Substitutions in a nanobody against a pectinesterase inhibitor domain-containing protein

The target is a pectinesterase inhibitor domain-containing protein: MGLGNKFLAAFLASLALSIFSINPSSEAARVNSAVIGTTNSEFIKSSCQSTTYPHLCYTSLSSHASEIGADPELLARTALTVAVQGARSTSTCLVKMAAQSYNITRREAGAMHDCVEEMRDSVDQIRKSMEEMKELSGPRFEIIMSDVETWVSAALTDQDTCMDGFAGKALDGSLKAAVKLQIRKVAHLTSNALALINNFASSHH

Its site is a helical surface where many aspartates and glutamates lie among polar and hydrophobic side chains.

The starting binder is a nanobody, with binding loops CDR1, CDR2 and CDR3: QLQLVESGGGLVQAGGSMRLSCAASRNFPVTRMGWHRQAPGKQRELVAKIVGTYIRYADSVKGRFTISRDNTKNTVYLQMNSLKVEDTAVYYCAAADLQQRRRYWGQGTQVTVSS

Numbering runs sequentially along each chain and follows no antibody scheme. Every structure and every change in binding here is a computer prediction, not a measurement. Each design is made from, and compared with, the best so far, called the working design.

1. Q: Binder Leu98 in CDR3 rests against target Ser153, Ala154 and Thr157. What does L98V do?

A: It is predicted to be tolerated, and the starting sequence remains the working design. Val98 only grazes target Ser153, and binder Arg56 loses its salt bridge to target Glu117, suggesting that the lost contacts contribute little here.

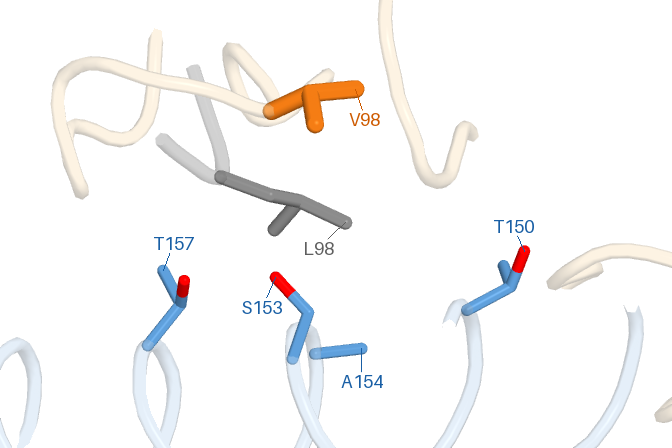
L98V near target Ser153, Ala154 and Thr157, with the old side chain gray, the new one orange and target residues blue. Each close-up shows one of several predicted models, with close polar atoms joined by dashes; the text follows the consensus of the predictions, so the two can differ.

2. Q: Binder Arg56 in CDR2 pairs with target Glu117 and Asp121, while in CDR3 Leu98 covers target Ala154 and binder Arg101 pairs with target Asp160. How does R56Q+L98Y+R101N fare?

A: Predicted binding is weaker. No reliable binding arrangement emerges, perhaps because two positive charges facing an acidic surface are gone.

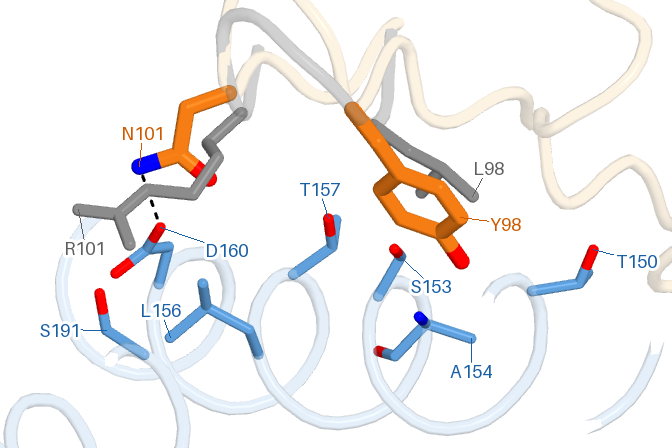
L98Y+R101N near target Ala154, Leu156, Thr157 and Asp160.

3. Q: Binder Arg32 in CDR1 forms salt bridges with target Glu118 and Asp158. Tyr54 in CDR2 hydrogen-bonds to target Asp121 and Asp124 and touches Gln125, Lys128 and Trp151. What follows from R32M+Y54W?

A: Predicted binding is much stronger, and this becomes the working design. Met32 lies against target Ala154 and Thr157. Trp54 keeps the tyrosine's neighbors, trading the Asp121 hydrogen bond for packing, and binder Lys49 picks up target Glu118. More buried nonpolar surface may explain the gain, though neither substitution is tested alone.

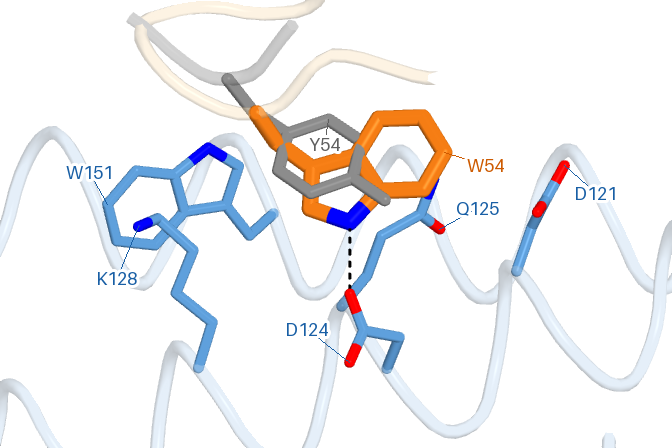
Y54W among target Asp121, Asp124, Gln125, Lys128 and Trp151.

4. Q: Gly52 in CDR2 grazes target Trp151, binder Arg101 meets target Leu156 and Asp160, and neighboring Arg102 has no lasting contact. What about G52K+R101P+R102Q?

A: This design is less likely to bind, by the model. The nanobody docks differently, with Lys52 at target Glu149 and Thr150, Pro101 brushing target Thr52 and Tyr53, and Gln102 free. The new salt bridge to Glu149 apparently cannot compensate for the rearrangement.

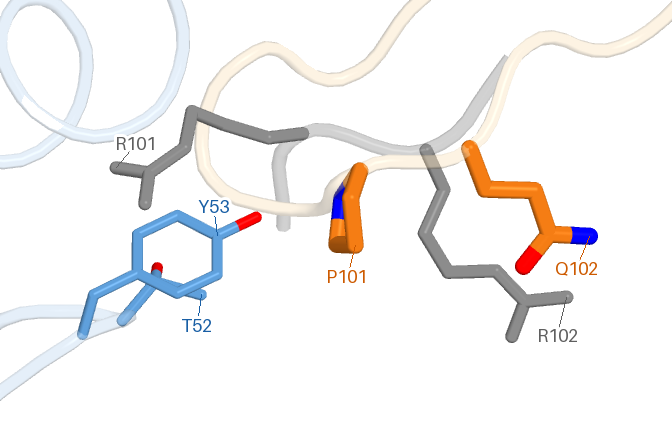
R101P+R102Q near target Thr52 and Tyr53, with the old binder superimposed on the new pose.

5. Q: Binder Arg101 leans on target Leu156 and forms a salt bridge with Asp160. What does R101P do alone?

A: The substitution is predicted to be damaging. Pro101 touches target Leu156 and Thr157, and binder Thr31 and Ala96 gain contacts, but the salt bridge and binder Leu98's packing disappear. In this setting, the losses probably outweigh the gains.

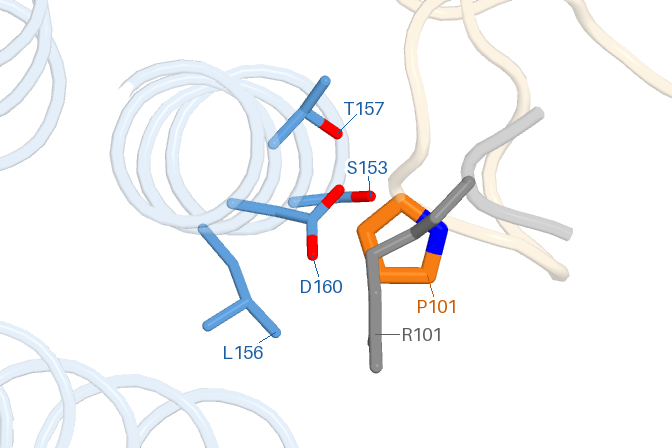
R101P beside target Leu156, Thr157 and Asp160.

6. Q: Thr31 in CDR1 has no stable partner, binder Gly52 skims target Trp151, and binder Arg101 pairs with target Asp160. How does T31V+G52K+R101P compare?

A: Predicted binding is weaker. The binder shifts, Lys52 reaches target Ser146 and Thr150, and neither Val31 nor Pro101 holds a contact. Binder Trp54 loses its hydrogen bond and Leu98 some packing, which may add to the cost.

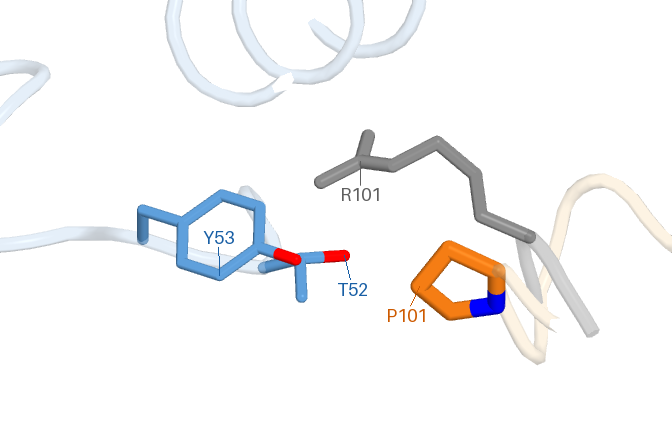
R101P with target Thr52 and Tyr53, the old binder overlaid on the new pose.

7. Q: Lys49 in CDR2 forms salt bridges with target Glu118, Asp121 and Asp158, and Arg103 in CDR3 touches target Thr161. What is the effect of K49Q+R103E?

A: The pair is predicted to be severely damaging. The binder cannot be placed with confidence. Removing two positive charges and adding a negative one likely undermines its attraction to this acidic site.

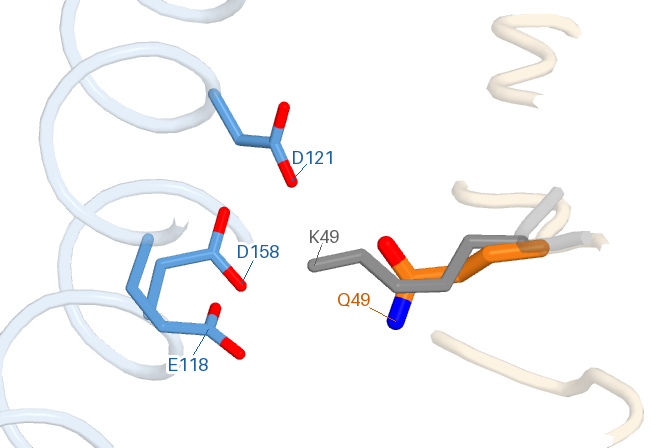
K49Q by target Glu118, Asp121 and Asp158, overlaid on the earlier pose.

8. Q: Binder Thr31 is unengaged, binder Met32 contacts target Ala154 and Thr157, and Thr53 in CDR2 brushes target Lys128 and Trp151. What happens with T31I+M32E+T53D?

A: Predicted binding is about the same, so the working design stays. Ile31 remains free, Asp53 keeps the same faint contacts, and Glu32 approaches the like charge of target Asp158. The contacts do not explain why this carries no clear cost.

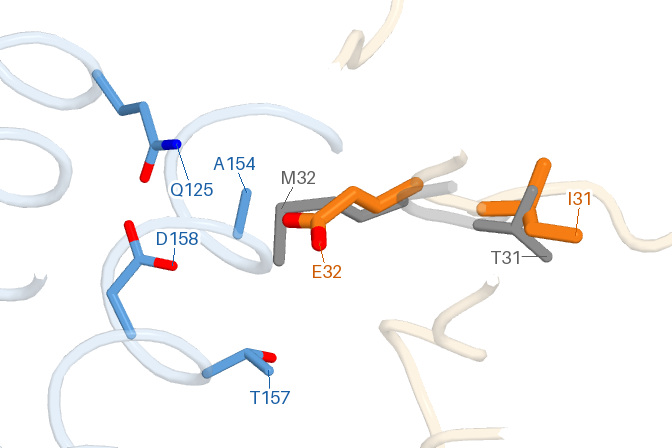
T31I+M32E near target Ala154, Thr157 and Asp158.

9. Q: Val30 in CDR1 makes no regular contact, binder Gly52 grazes target Trp151, and binder Arg56 pairs with target Glu117 and Asp121. Where does V30P+G52A+R56D lead?

A: By the model, the design is far less likely to bind. In a shifted pose, Pro30 is free, Ala52 touches target Thr150, and Asp56 pairs with target Lys128 but sits close to Asp124. Binder Lys49 loses two salt bridges. The charge reversal is a plausible cause, though it is not isolated.

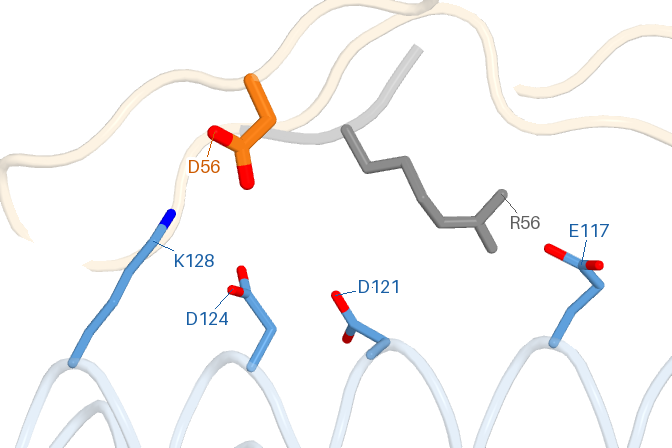
R56D among target Glu117, Asp121, Asp124 and Lys128.

10. Q: Val51 in CDR2 nestles against target Trp151 and Ala154, while binder Arg56 pairs with target Glu117 and Asp121, and binder Arg101 with target Asp160. What does V51Q+R56K+R101V do?

A: Predicted binding is much weaker. There is no dependable pose to inspect, but a longer, polar residue at 51 and the missing charge at 101 could both contribute.

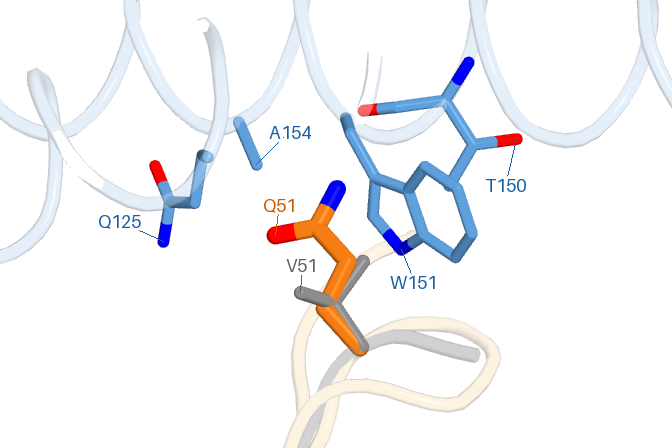
V51Q near target Trp151 and Ala154, overlaid on the earlier pose.

11. Q: Binder Lys49 bridges target Glu118, Asp121 and Asp158, and binder Leu98 covers target Ser153, Ala154 and Thr157. How does K49R+L98H fare?

A: It is predicted to be highly damaging. Arg49 keeps all three salt bridges, while His98 hydrogen-bonds to target Thr157 and takes over target Leu156 from binder Arg101. These modest changes do not account for so large a drop.

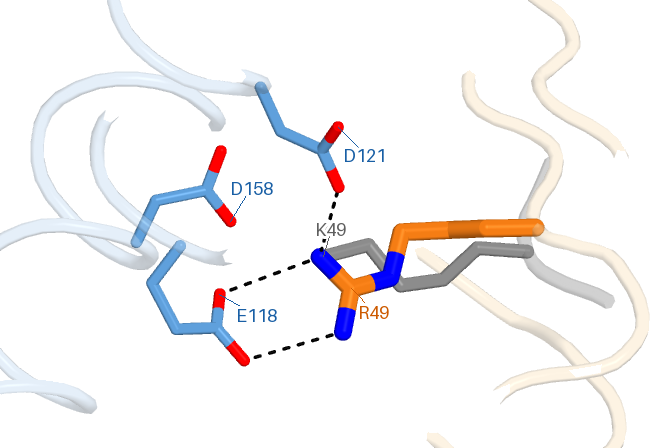
K49R facing target Glu118, Asp121 and Asp158.

12. Q: Binder Gly52 and Thr53 lightly touch target Trp151, the latter also Lys128, and binder Arg101 meets target Leu156 and Asp160. What comes of G52K+T53D+R101P?

A: The combination is predicted to be advantageous and becomes the working design. Lys52 lies along target Thr150 and Trp151 and pairs with Asp147. Binder Asp53 pairs with target Lys128, and Pro101 meets target Leu156 and Thr157, although binder Val51 and Trp54 lose hydrogen bonds. Designs 4 and 6 also carry G52K+R101P, so Asp53 may help seat the loop where both new salt bridges can form.

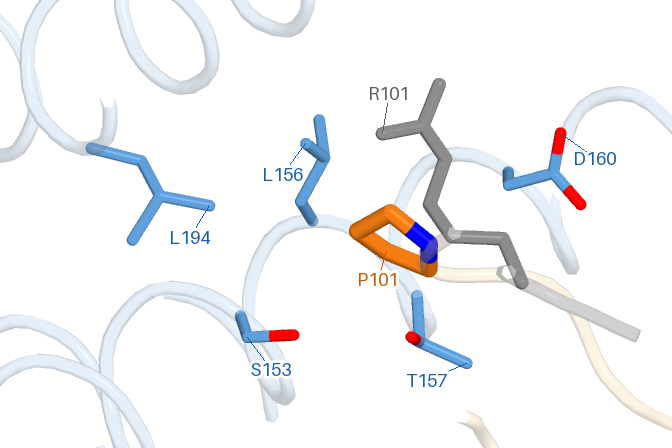
R101P near target Leu156, Thr157, Asp160 and Leu194.

13. Q: Binder Lys49 engages target Glu118, Asp121 and Asp158, and binder Lys52 engages target Asp147, Thr150 and Trp151. What about K49R+K52R?

A: Binding is predicted to be far weaker. The salt bridges persist and Arg52 adds hydrogen bonds to target Ser146 and Thr150, so the contacts offer little explanation. K49R is shared with design 11, hinting that the bulkier arginine fits poorly there.

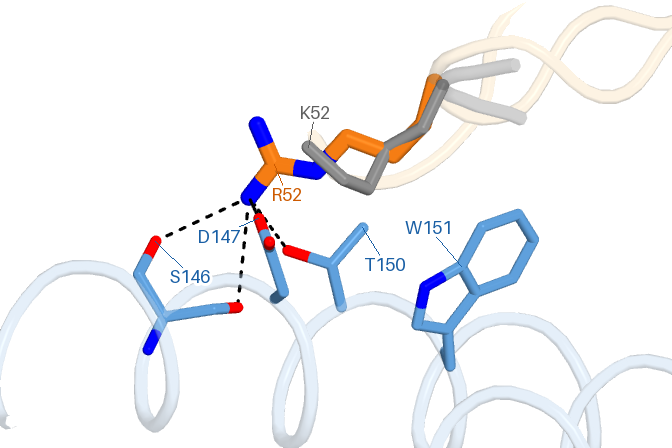
K52R beside target Ser146, Asp147, Thr150 and Trp151.

14. Q: Binder Thr31 now touches target Thr150, and binder Met32 rests on target Ala154 and Thr157. What does T31I+M32E do here?

A: The model makes this design less likely to bind. Ile31 spreads over target Thr150, Ser153 and Ala154, but Glu32 sits near target Asp158, and binder Pro101 loses its packing against target Thr157. Repulsion may matter, though design 8 suggests that the cost depends on the surrounding residues.

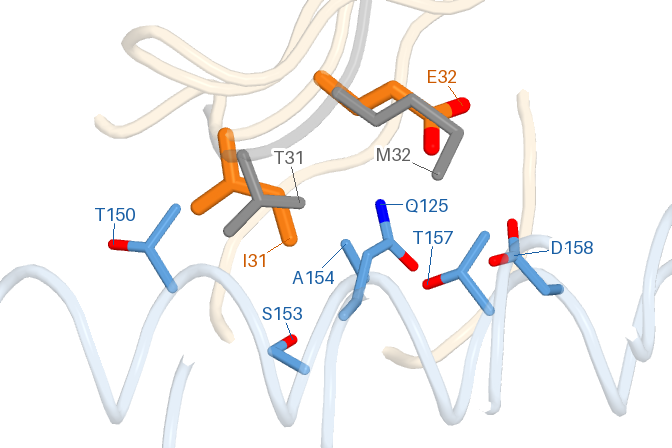
T31I+M32E near target Thr150, Ala154, Thr157 and Asp158.

15. Q: Asp97 in CDR3 makes only glancing contact with target Ser153. What is the effect of D97I?

A: Predicted binding is stronger, and D97I joins the working design. Ile97 itself still hardly meets the target. However, binder Gln99 replaces Leu98 in a backbone hydrogen bond to target Ser153, and also touches target Leu194 and hydrogen-bonds to Asn198. The benefit is probably indirect, through a reshaped loop or one less negative charge.

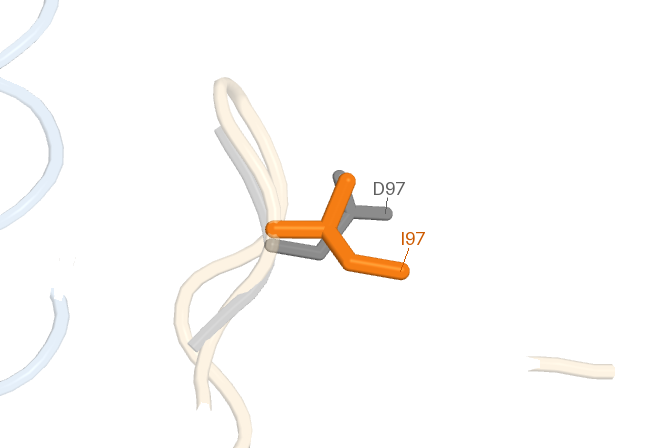
D97I, with no target residue near enough to draw.

16. Q: Binder Lys52 pairs with target Asp147 and lies along Thr150 and Trp151. What happens with K52D?

A: This single substitution is predicted to be very damaging. No trustworthy pose is found. Aspartate lacks lysine's long nonpolar stem and would probably repel target Asp147.

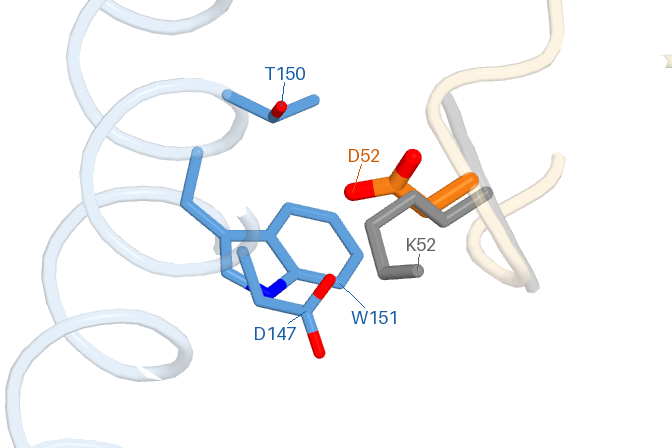
K52D by target Asp147, Thr150 and Trp151, overlaid on the earlier pose.

17. Q: Binder Met32 contacts target Ala154 and Thr157, binder Arg56 pairs with target Glu118 and Asp121, and binder Pro101 meets target Leu156, Thr157 and Asp160. How does M32V+R56Y+P101Y compare?

A: The design is much less likely to bind, by the model. Tyr101 keeps the proline's contacts, but Val32 scarcely reaches its partners, and Tyr56 trades the salt bridges for a hydrogen bond to target Glu117. Binder Lys52 and Trp54 both lose target Trp151. Reduced packing and charge pairing probably share the blame.

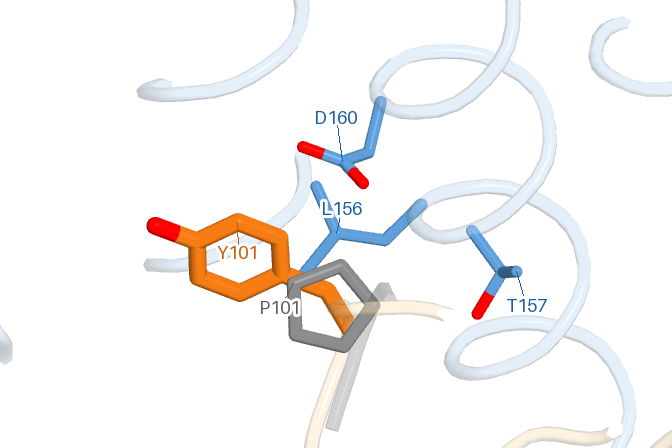
P101Y beside target Leu156, Thr157 and Asp160.

The best design overall carries R32M+G52K+T53D+Y54W+D97I+R101P, and its predicted binding is much stronger than the starting nanobody's, with a confidently modelled interface: QLQLVESGGGLVQAGGSMRLSCAASRNFPVTMMGWHRQAPGKQRELVAKIVKDWIRYADSVKGRFTISRDNTKNTVYLQMNSLKVEDTAVYYCAAAILQQPRRYWGQGTQVTVSS

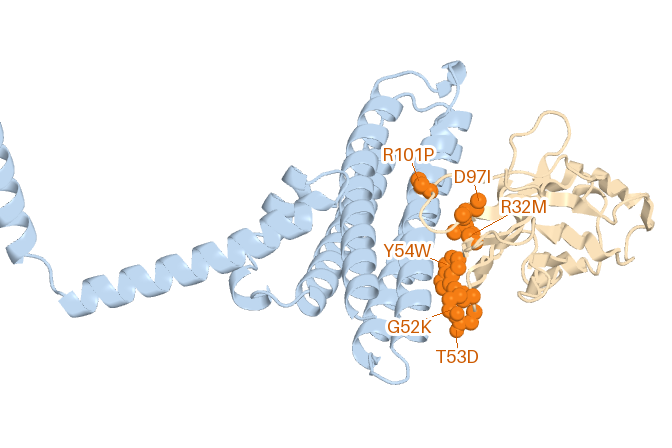
The final complex, with the target pale blue, the binder pale orange and side chains that differ from the start as orange spheres.

Against this target, the predictions favor well-placed positive charges. Binder Lys49 and Arg56 face target Glu118 and Asp121, with the lysine also reaching Asp158. Binder Lys52 pairs with target Asp147, and binder Arg103 with target Asp164.

Between these charges, the predictions favor nonpolar packing: binder Met32 on target Ala154 and Thr157, and binder Val51 and Trp54 around target Trp151. In CDR3, isoleucine is preferred to aspartate at 97, with Gln99 supplying hydrogen bonds. Binder Pro101 is favored only alongside Lys52 and Asp53, although the aspartate's salt bridge is not among the final contacts.

The clearest thing to avoid is aspartate at binder position 52. Designs with several substitutions also argue, less directly, against acids at 56 and 103 and against replacing Met32, Val51 or Lys49, the last even with arginine. Keeping a charge and its salt bridges does not guarantee that predicted binding holds.